# Editing a nanobody against a Myxococcota protein

A methionine on a target loop lies where the nanobody's CDR3 loop meets its framework. The target is a polyhydroxyalkanoic acid system family protein from Myxococcota. All structures and binding effects here are model predictions, and experiments might disagree.

Target sequence: MKYSVKHGLADTSRVRLVVEKAYSAYEERLRDYRPSIDWTGDQQAKIGFTVMSQSVSAELEFDEQELRIDGKVPFLFRPFQGKIESVLGREMDKWLEKARNGEI

Starting nanobody: QVQLVESGGGLVQAGDSLRVSCAGSGFTGDDWLMGWFRQAPGKEREFVASISTDGSTAYADSVRGRFTISRDNAESMMYLQMNSLKPEDTAVYYCAALSLIGLVYGPRGRYAYWGQGTQVTVSS

Backbone model:
Amino acid sequence: MKYSVKHGLADTSRVRLVVEKAYSAYEERLRDYRPSIDWTGDQQAKIGFTVMSQSVSAELEFDEQELRIDGKVPFLFRPFQGKIESVLGREMDKWLEKARNGEI
Amino acid sequence: QVQLVESGGGLVQAGDSLRVSCAGSGFTGDDWLMGWFRQAPGKEREFVASISTDGSTAYADSVRGRFTISRDNAESMMYLQMNSLKPEDTAVYYCAALSLIGLVYGPRGRYAYWGQGTQVTVSS
Repeated sequence: MKYSVKHGLADTSRVRLVVEKAYSAYEERLRDYRPSIDWTGDQQAKIGFTVMSQSVSAELEFDEQELRIDGKVPFLFRPFQGKIESVLGREMDKWLEKARNGEI
Repeated sequence: QVQLVESGGGLVQAGDSLRVSCAGSGFTGDDWLMGWFRQAPGKEREFVASISTDGSTAYADSVRGRFTISRDNAESMMYLQMNSLKPEDTAVYYCAALSLIGLVYGPRGRYAYWGQGTQVTVSS
């Protein structure tokens, strides 16, 4: 599963703030599913959680223009793949719009 | 409070067929992914099959072509038809359900559930 978007923000530190705020907003709600974020560089992170004994992970990276997410969808979720991609896109658009409008 | 109850397990001989069922209750919305997992003695629980509300399916390679998952959304039922059973299929079979919309948008709470399991034993 792959997602990319032109983020429309002034610099990569703004993008990083969006990622951190989004993660924090979902962390408590997903507490029972062992959510994690591991920053592997200033502009790269590995995000994960565990549901139904399946580890779900994605690699997130961004530059001055784009934010990109590359995730592995377990076979369990394959029938939902289109729905997962739709939800991810909608949520990322929501967070980026908040940042563009100065709400973050 | 989603509840999942499996039934239909039993003892059969290799080559036989068996159908297990999962009755669900307490669902909200219609975005629940349902599926079957199994756990053999001394092994980790493994994925068998899954099905979305629109009928899209996925199968583990070890069961593809032999097992068929189906669901009846109106009755909140899911089934696994297991044909050409092998001793290696012996396991406790667990029904599972997941709400993606609940995980993302819902209040804090459980959106992934397991049933209690039903034993399937295949003798040689």

Numbering is sequential along each chain, with no antibody scheme. Each mutant is made from the reference, the best design so far, and compared with it. Edited residues belong to the binder, and the residues they contact belong to the target.

## 1. Gly106Glu and Gly109Gln

Problem: In CDR3, the Gly106 backbone hydrogen-bonds to target Arg29, and Gly109 grazes Tyr33. Would you expect Gly106Glu with Gly109Gln to loosen the binder's hold?

Solution: Yes, the predicted hold loosens greatly, and no reliable pose emerges. The loop may need glycine's flexibility or small size at one or both positions.

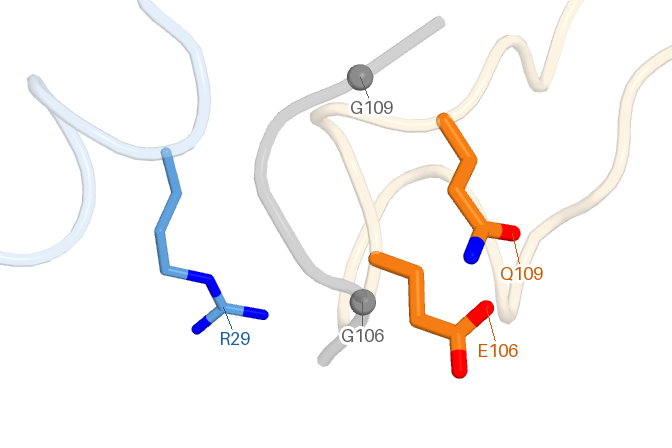
Gly106Glu and Gly109Gln with target Arg29, showing old side chains in gray, new ones in orange and target residues in blue. The close-ups each come from a single predicted structure, whose polar contacts are dashed; a bond that most other predictions lack is treated as absent in the text.

## 2. Asp31Tyr, Leu98Tyr and Tyr111Phe

Problem: Asp31 in CDR1 salt-bridges target Lys83. In CDR3, Leu98 rests against Met52 and Phe77, and the Tyr111 backbone hydrogen-bonds to Tyr33. Do Asp31Tyr, Leu98Tyr and Tyr111Phe push affinity up or down?

Solution: Down, by prediction. Tyr31 hydrogen-bonds to target Arg90 and Phe111 adds hydrophobic packing, but the Lys83 bridge disappears, as does one from binder Arg108 to Glu28. Those losses may outweigh the gains.

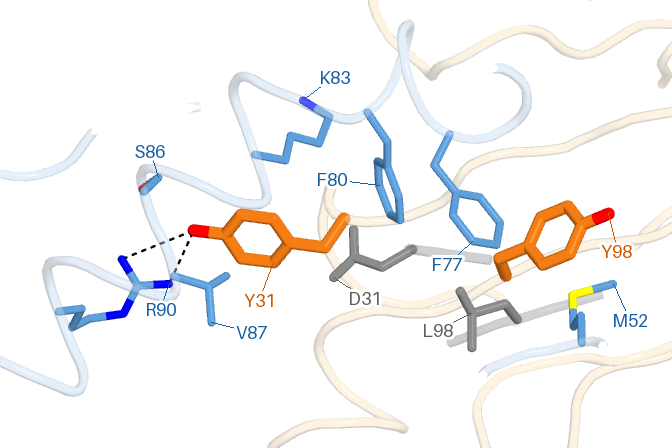
Asp31Tyr and Leu98Tyr with target Met52, Phe77, Lys83 and Arg90.

## 3. Leu33Ile and Tyr113Phe

Problem: Leu33 in CDR1 contacts target Leu76, Phe77, Pro79 and Phe80, while Tyr113 in CDR3 skims Met52. Do Leu33Ile and Tyr113Phe give the target a stronger partner?

Solution: No, a roughly equivalent one is predicted. Ile33 loses only Pro79 and Phe113 stays peripheral, so these conservative edits seem to preserve the hydrophobic fit.

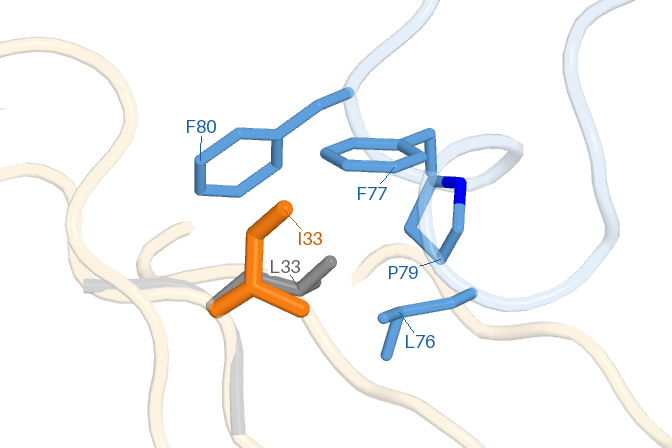
Leu33Ile with target Leu76, Phe77, Pro79 and Phe80.

## 4. Ser50Gln and Tyr105Phe

Problem: Ser50 in CDR2 hydrogen-bonds to the backbone of target Leu76. Tyr105 in CDR3 touches Val87 and hydrogen-bonds to Glu91. Do Ser50Gln and Tyr105Phe make the binder less effective?

Solution: Yes, far less effective in the model, with no dependable pose. Glutamine may be too long for serine's place against the target backbone, though neither edit is tested alone.

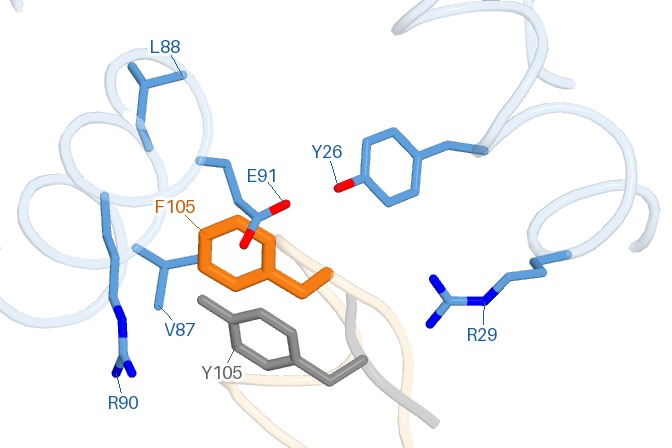
Tyr105Phe laid onto the earlier pose, with target Tyr26, Val87 and Glu91.

## 5. Ser50Lys, Leu100Asp and Leu103Ile

Problem: Ser50 meets target Leu76. In CDR3, Leu100 lies against Phe80, Lys83 and Ile84, and Leu103 against Leu30 and Tyr33. What should Ser50Lys, Leu100Asp and Leu103Ile do to binding?

Solution: They are expected to weaken it sharply, and the binder's placement becomes uncertain. Burying new charges against hydrophobic surfaces is a likely cost.

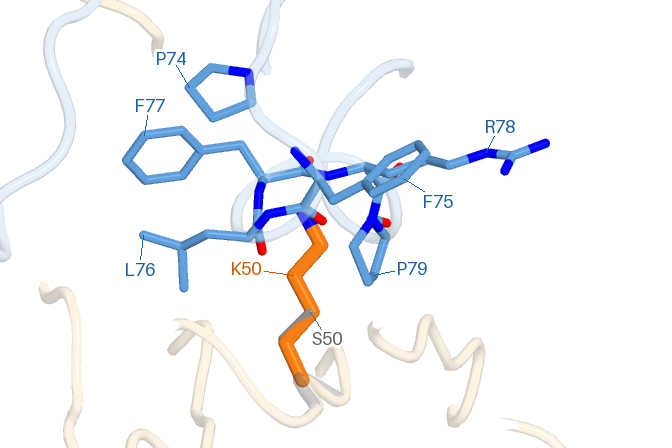
Ser50Lys laid onto the earlier pose, with target Phe75, Leu76 and Pro79.

## 6. Leu33Glu and Ile51Pro

Problem: Leu33 covers the target's hydrophobic patch around Phe77, and Ile51 in CDR2 brushes Pro79. Would you expect Leu33Glu with Ile51Pro to loosen the hold?

Solution: Yes, the computed hold loosens. The binder sits differently, with Glu33 touching target Phe80 and salt-bridging Lys83. Glutamate probably suits the original patch poorly, and proline may distort CDR2.

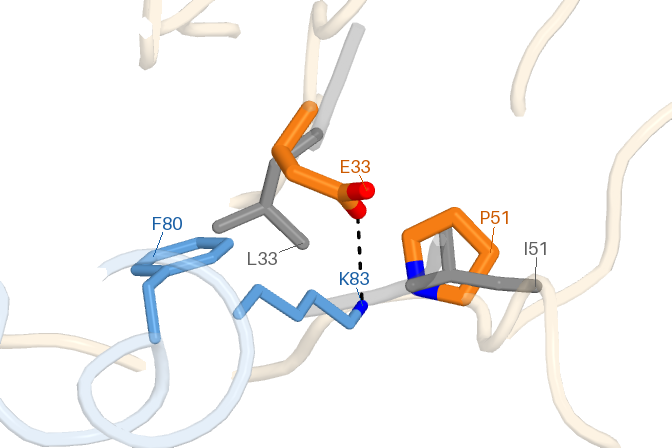
Leu33Glu and Ile51Pro with target Phe80 and Lys83, the old binder laid onto the new pose.

## 7. Asp31Lys and Ser56Met

Problem: Asp31 pairs with target Lys83, and Ser56 in CDR2 touches Pro79. Which way do Asp31Lys and Ser56Met move affinity?

Solution: Far down, the model predicts, leaving no trustworthy pose. Lys31 would turn attraction to target Lys83 into repulsion, and methionine may crowd Pro79.

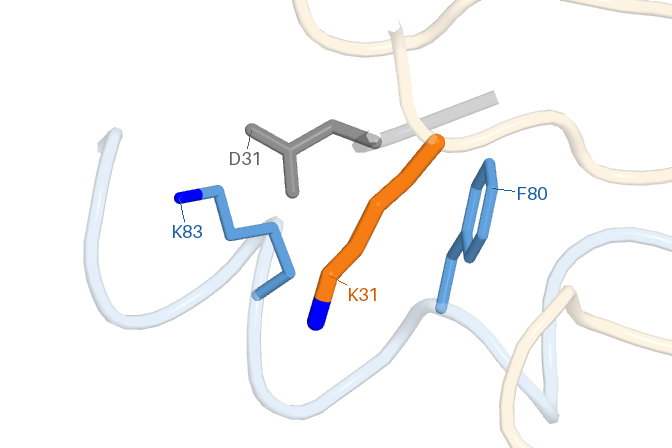
Asp31Lys with target Phe80 and Lys83.

## 8. Ile101Phe and Tyr105Asp

Problem: Ile101 in CDR3 hardly reaches target Val87, while Tyr105 contacts Val87 and Glu91. Do Ile101Phe and Tyr105Asp make a stronger partner than the reference?

Solution: No, predicted binding is about equal. Phe101 settles against target Val87, and Asp105 salt-bridges Arg90 but lies near the similarly charged Glu91. Gains and costs may cancel.

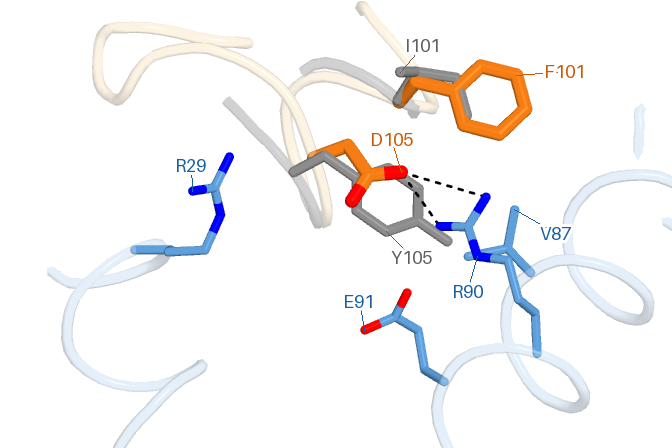
Tyr105Asp and Ile101Phe with target Val87, Arg90 and Glu91.

## 9. Ala96Gly, Tyr105Phe and Tyr113Phe

Problem: Ala96 in CDR3 contacts target Met52, which Tyr113 only skims, and Tyr105 hydrogen-bonds to Glu91. Do Ala96Gly, Tyr105Phe and Tyr113Phe render the binder less effective?

Solution: No, it is predicted to be more effective and becomes the reference. Phe105 lacks the hydrogen bond but lies against target Tyr26, Val87 and Glu91. Binder Leu98 gains Val51, Leu100 gains Phe49, and Asp30 takes over the Lys83 bridge. CDR3 may seat more snugly, though no single edit can be credited.

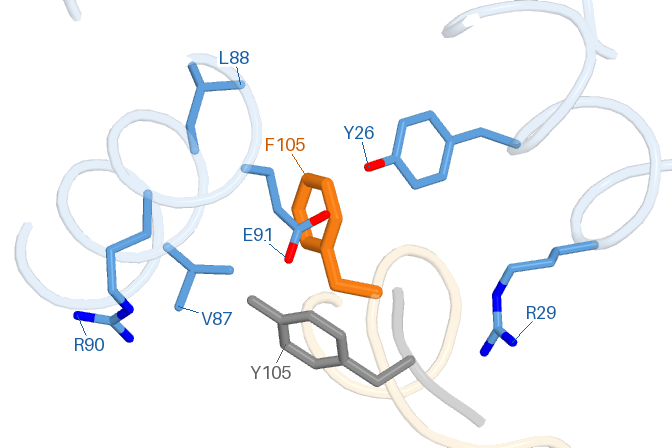
Tyr105Phe with target Tyr26, Val87 and Glu91.

## 10. Ser52Asp and Arg108Ser

Problem: Ser52 in CDR2 touches target Phe80, and Arg108 in CDR3 now just grazes Arg29. What, if anything, should Ser52Asp and Arg108Ser do to binding?

Solution: Probably weaken it, by prediction. Asp52 salt-bridges target Lys83, but binder Asp30 loses that bridge and Ser108 finds no lasting partner. Removing the arginine may matter more than its faint contact suggests.

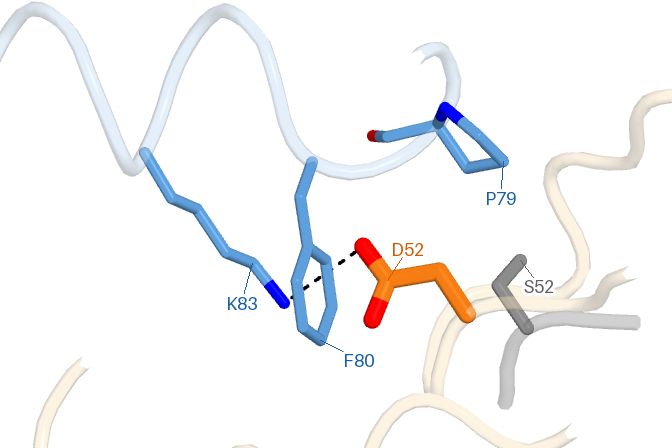
Ser52Asp with target Pro79, Phe80 and Lys83.

## 11. Ser50Gly, Leu98Pro and Tyr111Gln

Problem: Ser50 hydrogen-bonds to target Leu76, Leu98 contacts Val51, Met52 and Phe77, and Tyr111 brushes Arg29. Would Ser50Gly, Leu98Pro and Tyr111Gln loosen the hold?

Solution: Yes, severely in the model, which finds no convincing pose. Glycine removes the bonding hydroxyl, and proline may bend CDR3 while sacrificing leucine's packing.

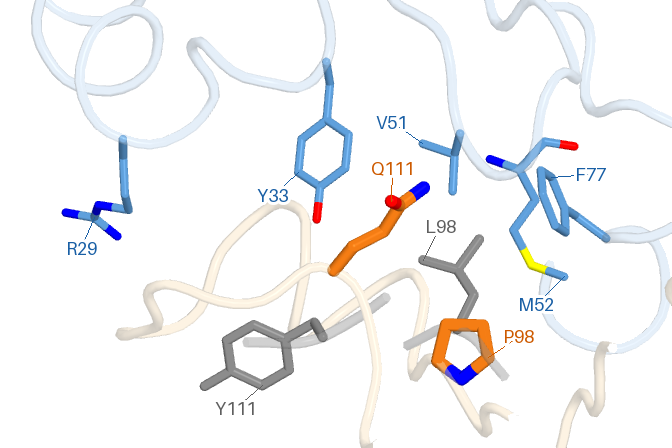
Leu98Pro and Tyr111Gln with target Arg29, Val51, Met52 and Phe77.

## 12. Ser52Asp and Ala112Asp

Problem: Ser52 touches target Phe80, while Ala112 in CDR3 only skirts Tyr33, Val51 and Met52. Do Ser52Asp and Ala112Asp push affinity up or down?

Solution: Predicted affinity goes up, and both edits enter the reference. Asp52 salt-bridges target Lys83, while Asp112 fits against Val51 and Met52 and hydrogen-bonds to the Met52 backbone. Since Ser52Asp also appears in mutant 10, the difference probably lies in gaining Asp112, keeping Arg108, or both.

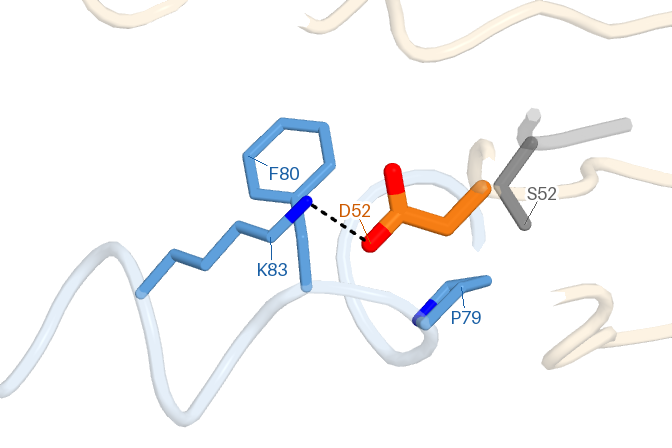
Ser52Asp with target Pro79, Phe80 and Lys83.

## 13. Ser56Gly, Thr57Glu and Ala58Thr

Problem: In CDR2, Ser56 and Ala58 rest on target Pro79, which Thr57 scarcely reaches. Do Ser56Gly, Thr57Glu and Ala58Thr give the target a stronger partner?

Solution: No, a weaker one is predicted. Gly56 hardly meets target Pro79, Glu57 has no stable contact, and Thr58 shifts to Phe75. Binder Asp52 also loses its salt bridge, suggesting that packing around Pro79 helps position CDR2.

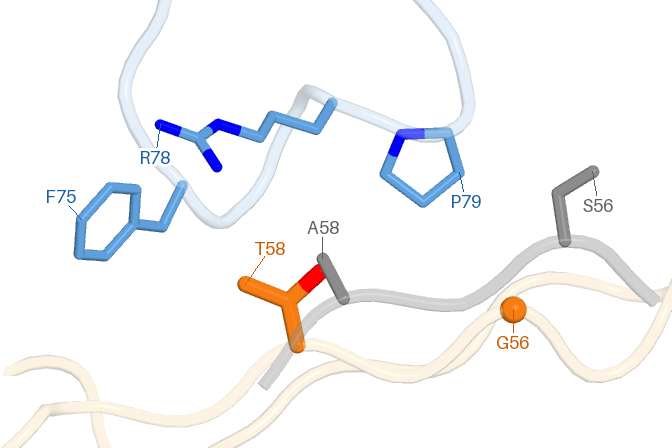
Ala58Thr and Ser56Gly with target Phe75, Arg78 and Pro79.

## 14. Leu103Phe and Asp112Asn

Problem: Leu103 contacts target Arg29, Leu30 and Tyr33, and Asp112 hydrogen-bonds to the Met52 backbone. Do Leu103Phe and Asp112Asn make the binder less effective?

Solution: Yes, much less effective as modelled. Phe103 additionally reaches target Phe49 and Val51, while Asn112 switches its hydrogen bond to Tyr33. Binder Arg108 loses a salt bridge to Asp32, and Gly109 its bond to Tyr33. The larger ring or the switched bond may displace CDR3.

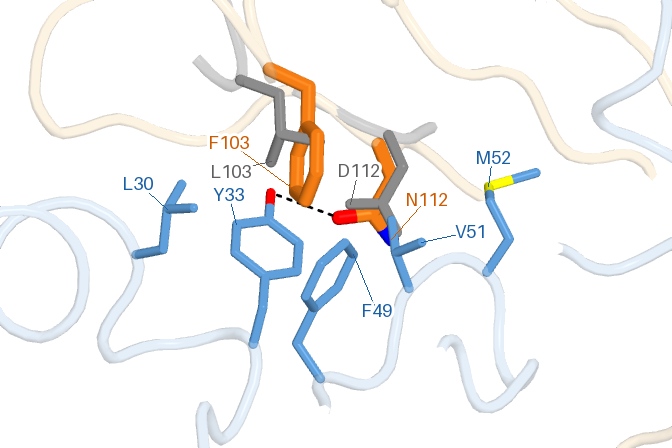
Leu103Phe and Asp112Asn with target Leu30, Tyr33, Phe49, Val51 and Met52.

## 15. Ile101Tyr and Phe105Tyr

Problem: Ile101 has no consistent contact, while Phe105 touches target Val87 and Glu91. What would you expect Ile101Tyr and Phe105Tyr to do to binding?

Solution: They are predicted to strengthen it, and this mutant becomes the reference. Both tyrosines lie against target Val87. Fuller cover of that helix surface may outweigh the loss of binder Asp31's salt bridge to Lys83.

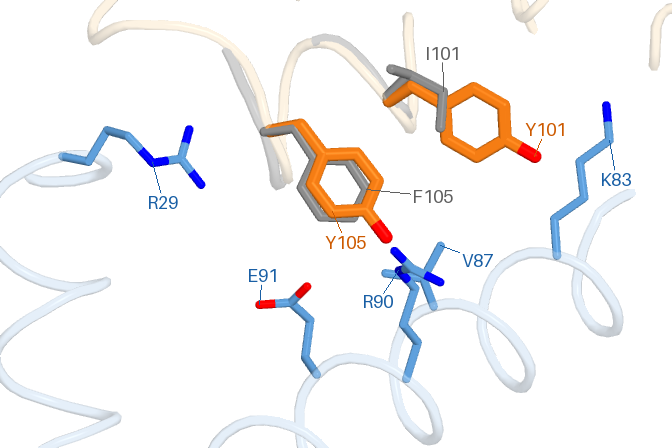
Phe105Tyr and Ile101Tyr with target Val87, Arg90 and Glu91.

## 16. Leu103Gly and Asp112Leu

Problem: Leu103 sits against target Leu30 and Tyr33, and Asp112 bonds to the Met52 backbone. Would you expect Leu103Gly with Asp112Leu to loosen the hold?

Solution: Yes, the computed hold is far looser, with no settled pose. Glycine likely leaves a hydrophobic gap, and leucine's side chain cannot supply aspartate's hydrogen bond.

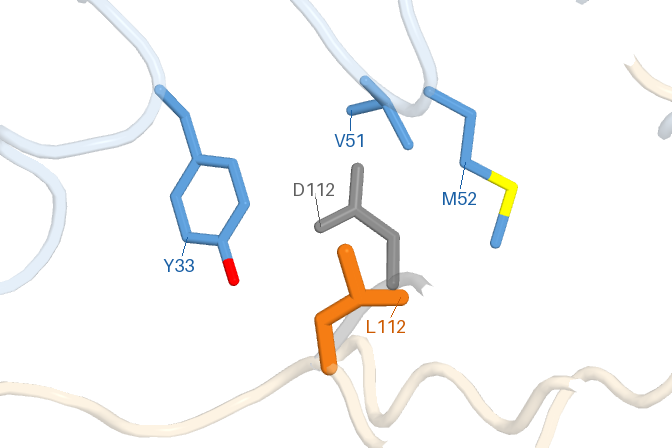
Asp112Leu with target Tyr33, Val51 and Met52.

## 17. Leu103Asn and Tyr105Asn

Problem: Leu103 engages target Arg29, Leu30 and Tyr33, and Tyr105 covers Val87. Do Leu103Asn and Tyr105Asn raise or lower affinity?

Solution: They lower predicted affinity. Neither asparagine keeps a stable contact, plausibly because short amides replace hydrophobic packing poorly.

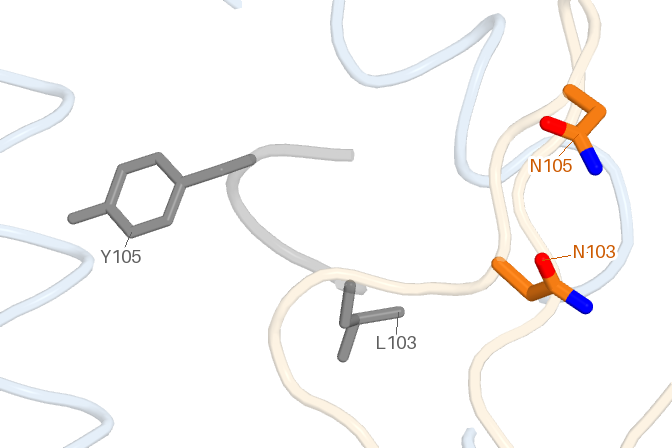
Leu103Asn and Tyr105Asn, the old binder laid onto the new pose, with no target residue close enough to draw.

## 18. Tyr105Glu and Asp112Trp

Problem: Tyr105 touches target Val87, and Asp112 nestles against Val51 and Met52. Do Tyr105Glu and Asp112Trp make a stronger partner than the reference?

Solution: No, a far weaker one is predicted, without a credible pose. Tryptophan is probably too bulky beside target Met52, and Glu91 may repel the new glutamate.

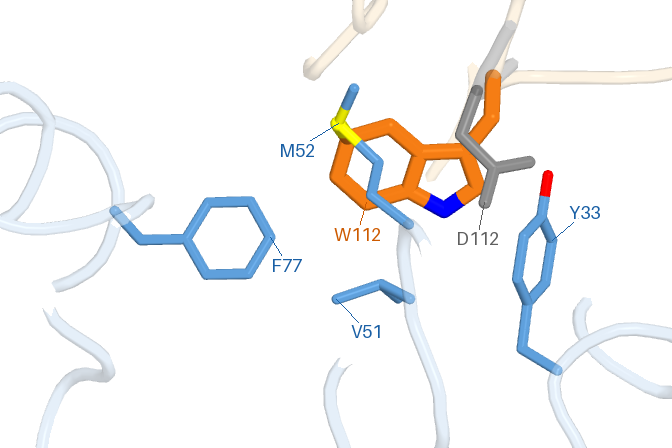
Asp112Trp with target Tyr33, Val51, Met52 and Phe77.

## 19. Asp52Ser and Tyr111Lys

Problem: Asp52 salt-bridges target Lys83, and the Tyr111 backbone bonds to Tyr33. Do Asp52Ser and Tyr111Lys render the binder less effective?

Solution: Yes, less effective by prediction. Lys111 preserves the backbone bond, while Ser52 retains its packing but loses the bridge. That loss is a plausible cause, although the lysine may contribute.

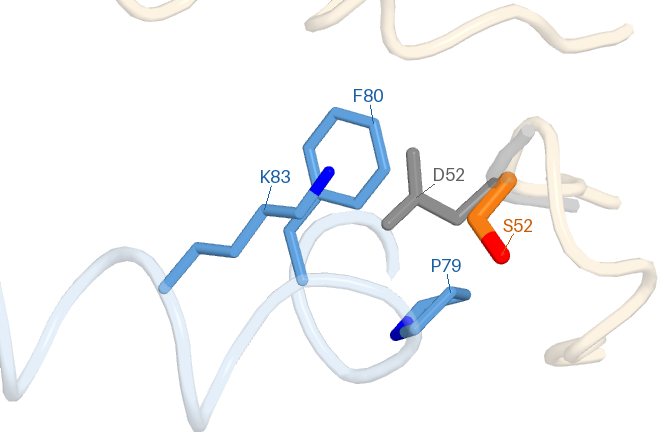
Asp52Ser with target Pro79, Phe80 and Lys83.

## What this target wants

Mutant 15 is the best design, predicted to bind far better than the start. It carries Ser52Asp, Ala96Gly, Ile101Tyr, Ala112Asp and Tyr113Phe, with position 105 back at tyrosine.

Final nanobody: QVQLVESGGGLVQAGDSLRVSCAGSGFTGDDWLMGWFRQAPGKEREFVASIDTDGSTAYADSVRGRFTISRDNAESMMYLQMNSLKPEDTAVYYCGALSLYGLVYGPRGRYDFWGQGTQVTVSS

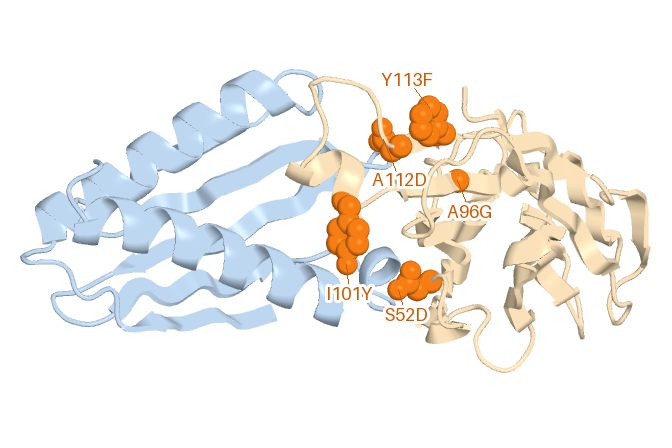
The final complex, with the target pale blue, the binder pale orange and side chains that differ from the start as orange spheres.

The predictions favor a hydrophobic core of binder leucines: Leu33 on target Leu76, Phe77 and Phe80, Leu98 on Met52, Leu100 on Ile84, and Leu103 on Leu30 and Tyr33. The binder's framework adds Phe37, Phe47 and Trp114 around target Met52 and Leu76, while aromatic rings at binder positions 101 and 105 cover Val87.

Around that core, they favor short polar side chains with specific partners: binder Ser50 for the Leu76 backbone, Asp52 for Lys83, and Asp112 for the Met52 backbone. Small binder residues at 56 and 58 suit target Pro79, and glycines at 106 and 109 bond through their backbones to target Arg29 and Tyr33.

The predictions disfavor charged or polar replacements for the core leucines, long side chains at binder position 50, bulk at 112, positive charge facing target Lys83, and new prolines in the binding loops. Because every mutant combines edits, each of these preferences remains an inference.